User: What is the target, and where does this 87-residue minibinder sit on it?

Target: MSAIIRKIIHTAAAPAAIGPYSQAVLVDRTMYISGQLGMDPASGQLAAGVQAQTKQALINIGEILKAAGCGYENVVKATVLMTDINEFNTVNDVYKQFFKSNFPARAAYQVVALPRGGLVEIEAVAVLGPITEAS

Starting binder: RIYLAIFPDKGKYVLRLDIDPDEIEEKDREKAYNEIKKLLKKNGKPIVNVDGSMAHFALIGKKDEKELKKFKKVAEKLAKIVKKYLQ

A model of the two together, with the target as the first chain:
Amino acid sequence: MSAIIRKIIHTAAAPAAIGPYSQAVLVDRTMYISGQLGMDPASGQLAAGVQAQTKQALINIGEILKAAGCGYENVVKATVLMTDINEFNTVNDVYKQFFKSNFPARAAYQVVALPRGGLVEIEAVAVLGPITEAS
Amino acid sequence: RIYLAIFPDKGKYVLRLDIDPDEIEEKDREKAYNEIKKLLKKNGKPIVNVDGSMAHFALIGKKDEKELKKFKKVAEKLAKIVKKYLQ
């Protein structure tokens, strides 16, 4: 039985993991990306409104993917948390600018609150390395 | 956790310090944050965003060699301030 390799992934280009968590944890070829708020890493502020927060959250996920040497095409699962489910179509319109084909598996649902008063939070699971699509 | 970095963003350099408030004793937080803000004010217009879960401090500057050298010196001084207050 081979040893399991765990690597803590981080980048300065995404909001810091302040608290008892990591930006992402890579276990062999599977990376678990912590939920990202629509927070700008330079200002430390949430973007204004759910559309801009969704965009920034996905940009932050992208920076974490890049730090691990992969991209949005490597994401196989996403979970989208919102404070208002009526905004789901707005969130989707932004989401599909980042995930264009072979979409990740997804859960999307409303929560009572998100950290720092966020309107959306997105977590993801990615699989590193070349992916061959089955016919 | 404490993160100190200089990184390019939107054609500028960003010097960033993020502190988990729990790394600093509650009685010392205001003093520590004031020292950090004072240093940043000497070196630009500070961005400050602090709550119970995170303390964020930043400077934004031109993406050139002179600004990078300045930000590296400020980062060294920030590290020293933070060290004084670590538990």

Model: The target is 2-iminobutanoate/2-iminopropanoate deaminase. Its site is mostly loops, including a stretch from H10 to G19, another from M39 to Q45, and R116. The binder faces these with its strands. All structures and outcomes here are computed from modelled interfaces rather than measured.

User: Binder D18 rests against target A16 and I18, and binder M54 against that same isoleucine. Does the D18→F + M54→Y mutant retain less affinity than the start?

Model: Yes, it is predicted to retain less. It has no reliable placement on the target. Two aromatic rings may crowd target I18, though either alone could be responsible.

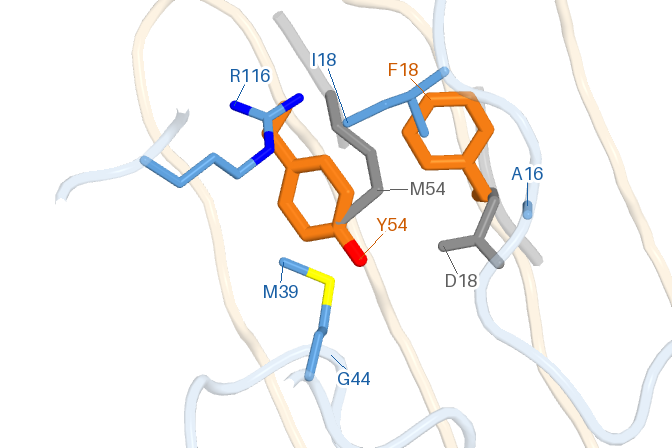
D18→F + M54→Y, with old side chains gray, new ones orange, and target A16, I18, M39 and R116 blue. Throughout, dashed lines are the polar contacts of just the one model drawn; the text follows the consensus of the predictions, so the two can differ.

User: Binder A5 grazes target A12, and binder D51 forms a salt bridge with target R116. How does A5→Q + D51→L affect recognition?

Model: Predicted recognition suffers. The pose is uncertain, but leucine cannot pair with arginine's charge, which is one plausible cost.

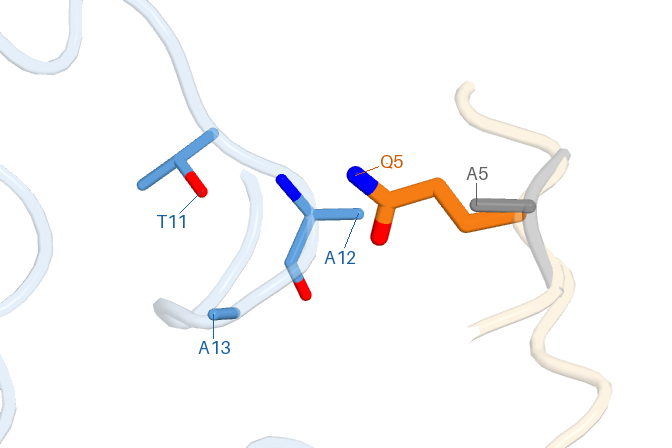
A5→Q, overlaid on the earlier design's pose, near target T11, A12 and A13.

User: Binder F7 lies against target A12, A13 and P41. Is F7→V expected to enhance or reduce affinity?

Model: It is expected to reduce it. No dependable pose emerges, but valine is probably too short to cover the nonpolar patch that the ring reaches.

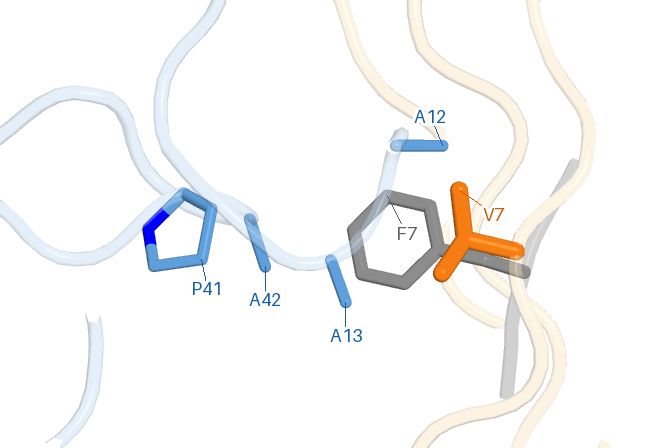
F7→V beside target A12, A13, P41 and A42.

User: Binder R1 hydrogen-bonds to the backbone of target Y21, while binder D51 pairs with target R116. Would R1→A + D51→E be a step backward?

Model: Yes, modelled binding worsens. The new contacts are unresolved. Glutamate keeps the charge, so its extra length or the loss of arginine's hydrogen bond may matter.

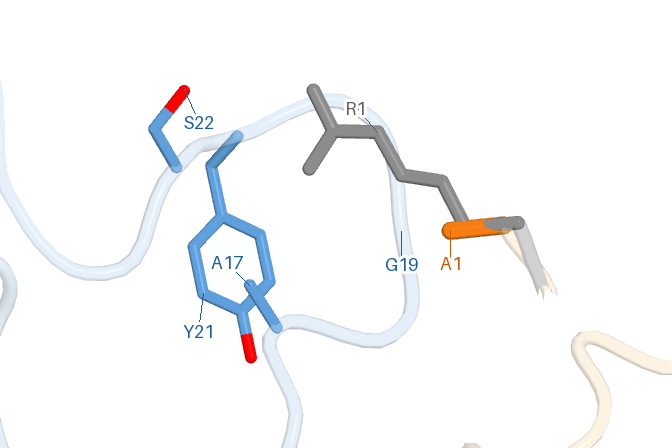
R1→A, overlaid on the earlier design's pose, near target G19, Y21 and S22.

User: Binder A5 skims target A12, and binder I47 leans on target S43. Does A5→K + I47→S compromise binding?

Model: Yes, the prediction is that it does, so the start remains the running best. Without a trustworthy pose, I can only suggest that serine gives up packing or lysine fits poorly.

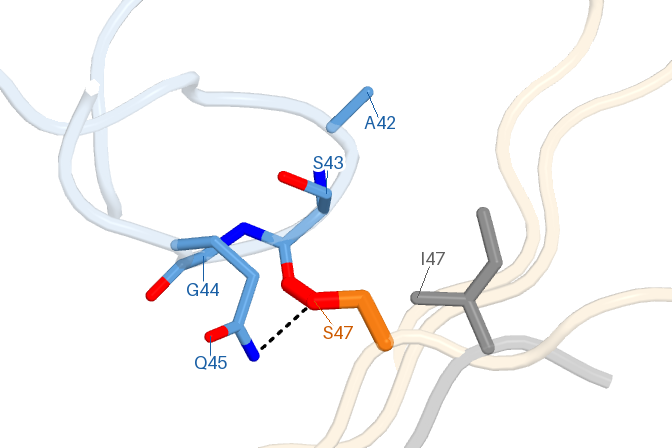
I47→S beside target A42, S43, G44 and Q45.

User: Binder R1 bonds to target Y21's backbone, and binder D9 sits near the like charge of target D40. Does R1→G + D9→Y favour binding or disfavour it?

Model: It strongly favours predicted binding, and this mutant becomes the running best. Binder Y9 hydrogen-bonds to target D40 and lies across D40, P41 and A42, while binder G1 just brushes target I18 and G19. Replacing repulsion with packing probably helps, although the two mutations are not separated.

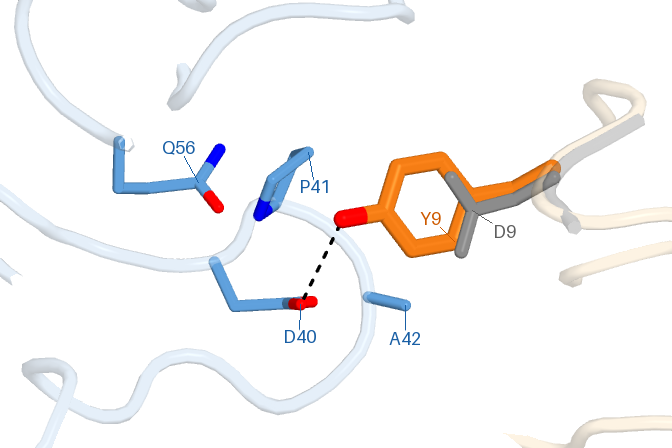
D9→Y beside target D40, P41, A42 and Q56.

User: Binder Y3 now hydrogen-bonds to target H10 and the A12 backbone, and touches A12 and A16. Does the Y3→D mutant retain less affinity than the running best?

Model: No, it is predicted to hold more, and the mutation is carried forward. Binder D3 keeps only the packing against target A16 in this model, so the contacts do not explain the gain.

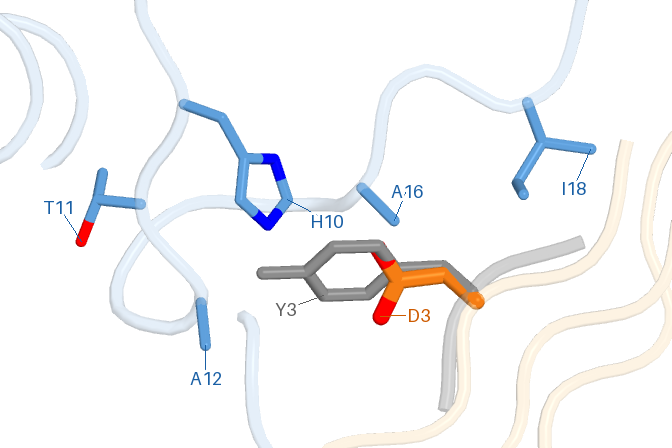
Y3→D beside target H10, A12, A16 and I18.

User: Binder Y9 bonds to target D40 and covers P41 and A42, while binder I60 hardly reaches target A42. Can you help me understand what Y9→E + I60→K does to recognition?

Model: Computed recognition suffers badly. Binder E9 puts a negative charge beside target D40, and binder K10 loses its salt bridge to that residue. Binder K60 makes only glancing contact with target A42. Renewed repulsion and the missing ring are the likely causes.

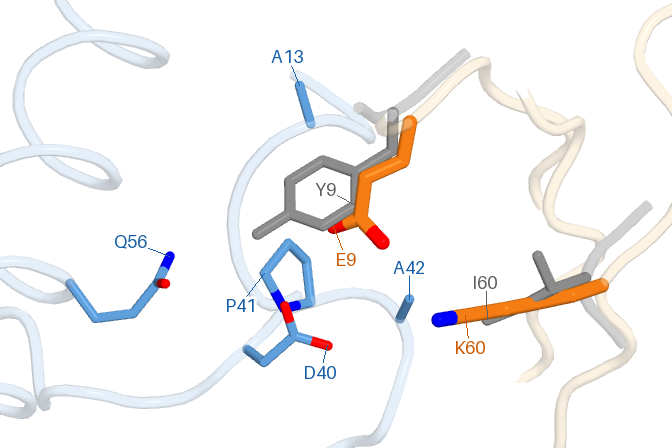
Y9→E + I60→K near target D40, P41 and A42.

User: Binder Y9 engages target D40 through A42, and binder S53 hydrogen-bonds to target R116. Should Y9→I + S53→T be affinity-enhancing or affinity-reducing?

Model: It is expected to be reducing. Binder T53 keeps the bond to target R116, but binder I9 only grazes target P41, and binder K10's salt bridge disappears. This suggests that hydrophobicity cannot replace tyrosine's reach.

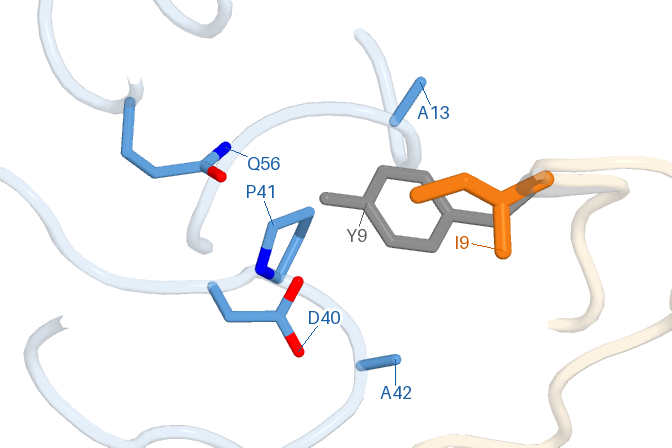
Y9→I beside target A13, D40, P41 and A42.

User: Binder D18 touches target A16 and I18. Binder N49 bonds to target S43's backbone and rests on Q45. Would D18→E + N49→H set the binder back?

Model: Yes, predicted binding worsens. Binder E18 touches only target I18, and binder H49 loses the hydrogen bond, merely skimming target S43 and G44. Asparagine's small amide may suit this backbone better than a ring.

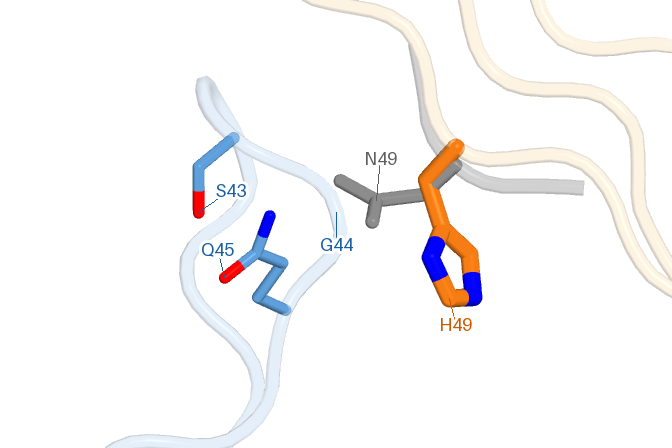
N49→H beside target S43, G44 and Q45.

User: Binder H56 hydrogen-bonds to the backbone of target A42, S43 and G44, and nestles against the latter two. Does H56→F compromise binding?

Model: No, it roughly matches the running best in the predictions, and is not kept. Binder F56 spreads over target P41 through G44. Elsewhere, binder Y9 and K10 lose their polar links to target D40, and binder M54 leaves target I18. Broader packing may offset the lost bonds.

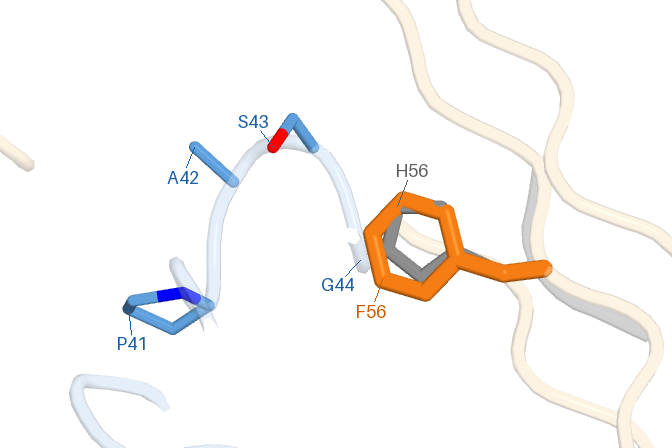
H56→F beside target P41, A42, S43 and G44.

User: Binder R16 hydrogen-bonds to the backbone of target A12, A14 and P41, and binder D51 pairs with target R116. Is binding favoured or disfavoured by R16→S + D51→Q?

Model: It is disfavoured in the model. Binder S16 makes no lasting contact, and binder H56 loses its bond to target S43. Binder Q51 still touches and hydrogen-bonds to target R116, without the charge pairing. Losing an arginine that ties both target loops together probably hurts, as may losing the salt bridge.

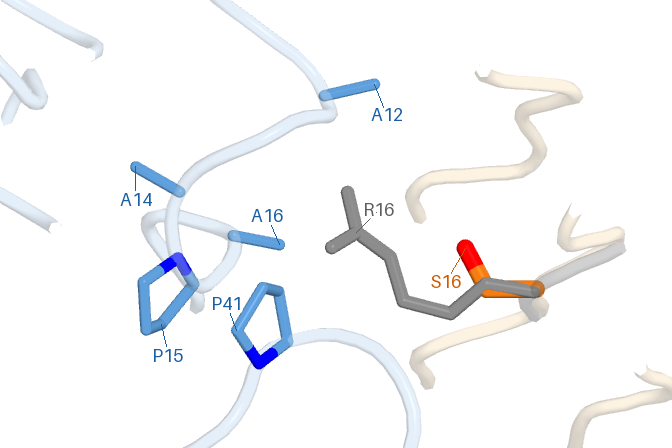
R16→S beside target A12, A14, A16 and P41.

User: Binder D18 lies against target A16 and I18, and binder I47 against target S43. Does D18→A + I47→F compromise binding relative to the running best?

Model: No, it is a predicted improvement, and both mutations are kept. Binder A18 meets target I18, and binder F47 meets target S43. Binder G1 gains a backbone-to-backbone hydrogen bond with target I18, binder R16 reaches target A16, and binder N49 bonds to target R116. In exchange, binder F7 leaves target P41 and binder Y9 leaves target D40. Alanine may let the loop settle closer, though the new ring could also contribute.

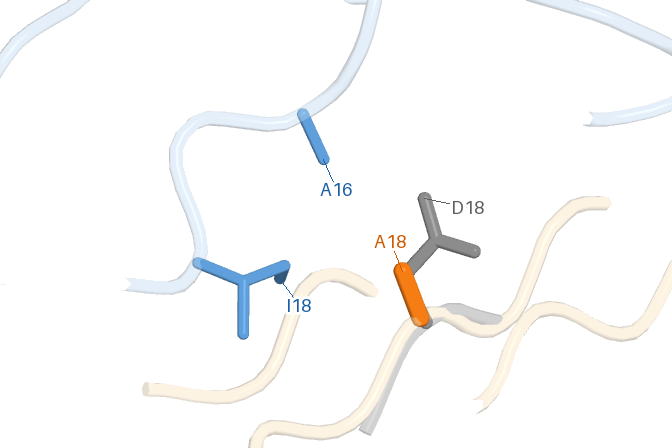
D18→A beside target A16 and I18.

User: Binder H56 now bonds to the backbone of target A42 and G44, while binder V82, in a helix, has no stable target contact. Does H56→F + V82→I favour binding or disfavour it?

Model: It is predicted to disfavour it. Binder F56 lies along target A42 through G44 without hydrogen bonds, and binder I82 stays out of contact. Binder G1's backbone bond goes, as does some packing by binder R16 and N49. Since H56→F alone is neutral in the earlier setting, either this arrangement depends more on histidine or V82→I has an indirect cost.

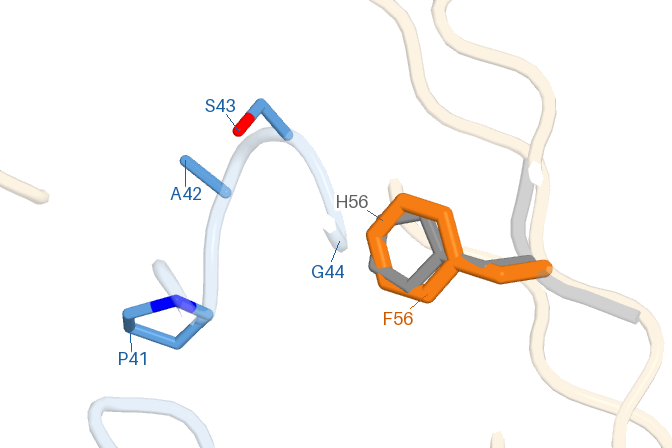
H56→F near target P41 through G44.

User: Binder V14 sits against target A42. Does the V14→E mutant retain less affinity?

Model: Yes, far less, according to the prediction. The model finds no convincing placement. A likely reason is that glutamate forces a charge into a snug nonpolar contact.

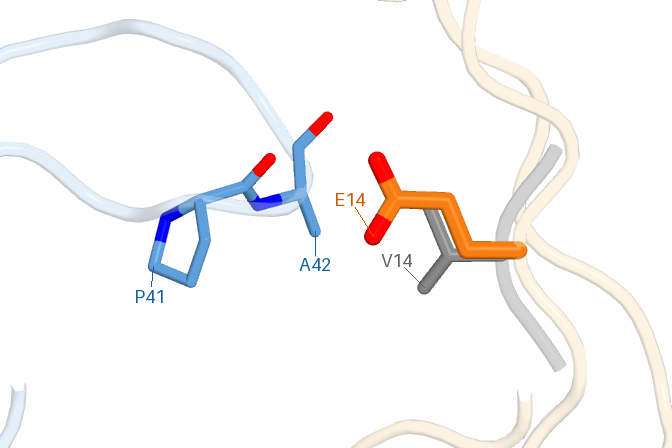
V14→E beside target P41 and A42.

User: Binder A18 touches target I18, and binder M54 contacts target I18, M39 and R116. I wonder how A18→E + M54→Q affects recognition.

Model: Modelled recognition suffers. Binder E18 touches target A16 and I18, while binder Q54 keeps target I18 and hydrogen-bonds to R116 but loses M39. Binder S53 loses its bond to target R116, and binder R16 and N49 lose some packing. Polar side chains seem a poor trade around this hydrophobic patch.

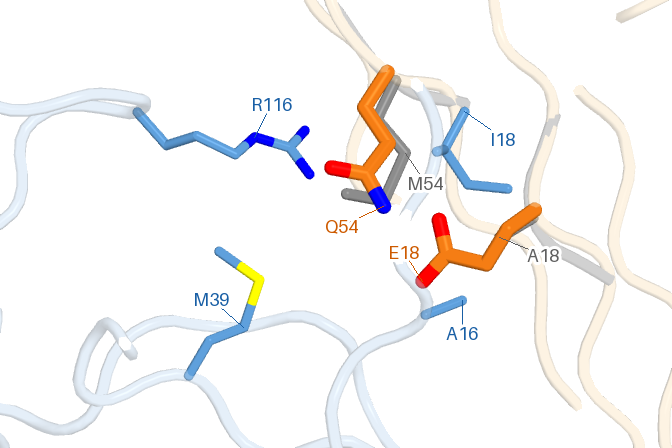
A18→E + M54→Q near target A16, I18, M39 and R116.

User: Binder V14 rests on target A42, and binder I19 brushes target I18. Is V14→L + I19→R expected to raise or lower affinity?

Model: It is expected to lower it sharply. Both new side chains make much the same contacts as before, and binder Y9 regains its bond to target D40. However, binder G1's bond and binder D20's packing with target I18 vanish, as does binder R16's packing against target A16. Added bulk or charge may shift the binder, but the cause of so large a drop is unclear.

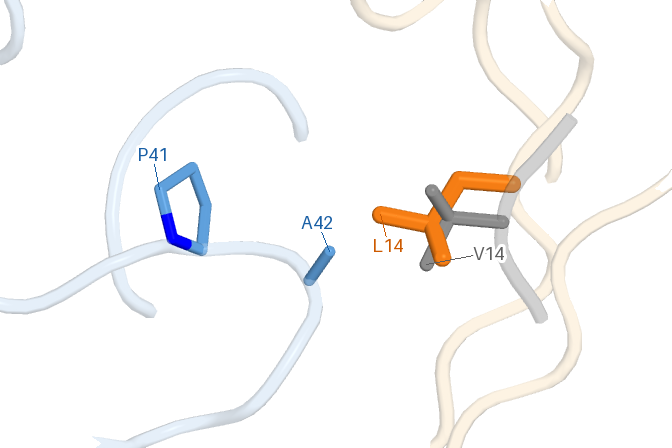
V14→L beside target P41 and A42.

User: Binder Y9 now covers target A13, P41 and A42 and hydrogen-bonds to target Q56, while binder A18 touches target I18. Would Y9→A + A18→Y be a step backward?

Model: Yes, predicted binding worsens greatly. No pose is reliable enough to show new contacts. The mutant plausibly removes a useful ring in one place and adds one where space is tight.

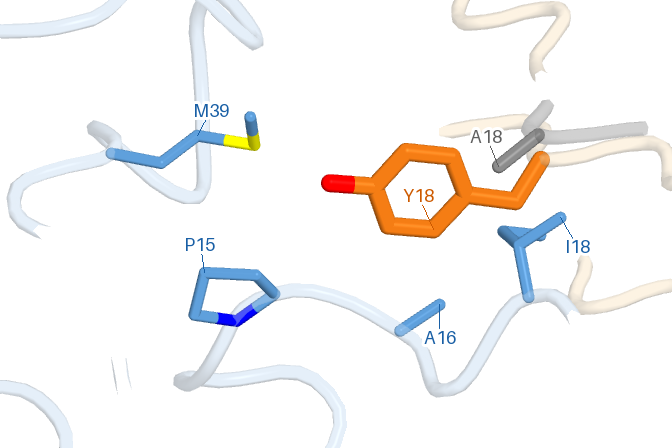
A18→Y beside target P15, A16, I18 and M39.

User: Which design comes out best overall?

Model: The one carrying R1→G + Y3→D + D9→Y + D18→A + I47→F. It is predicted to bind far better than the start, and its interface is modelled with confidence.

Final binder: GIDLAIFPYKGKYVLRLAIDPDEIEEKDREKAYNEIKKLLKKNGKPFVNVDGSMAHFALIGKKDEKELKKFKKVAEKLAKIVKKYLQ

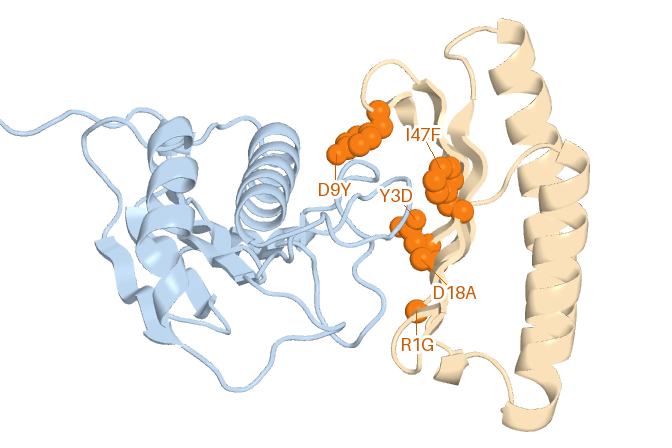
The final complex, with the target pale blue, the binder pale orange, and side chains that differ from the start as orange spheres.

User: What does this target want from a binder?

Model: The predictions favour nonpolar cover for its loops, combined with hydrogen bonds to their exposed backbone. Aromatic binder F7 and Y9 together cover target A12, A13, P41 and A42, compact binder V14 fits against target A42, and binder F47 rests on target S43. Binder R16, N49 and H56 supply backbone bonds, although phenylalanine can replace the histidine in one setting.

Around target I18, the favoured arrangement is small residues at binder positions 1 and 18, with flexible, nonpolar methionine at 54. Aspartate is preferred to tyrosine at binder position 3, where it bonds to target H10 in the final model. Target R116 is met by binder D51's charge and S53's hydroxyl.

The predictions argue against an acid at binder position 9 or 14, shrinking binder F7, Y9 or R16, and long or bulky side chains at binder position 18. Most of these lessons come from paired mutations, so the firmest are the isolated ones: aspartate over tyrosine at 3, phenylalanine over valine at 7, and valine over glutamate at 14.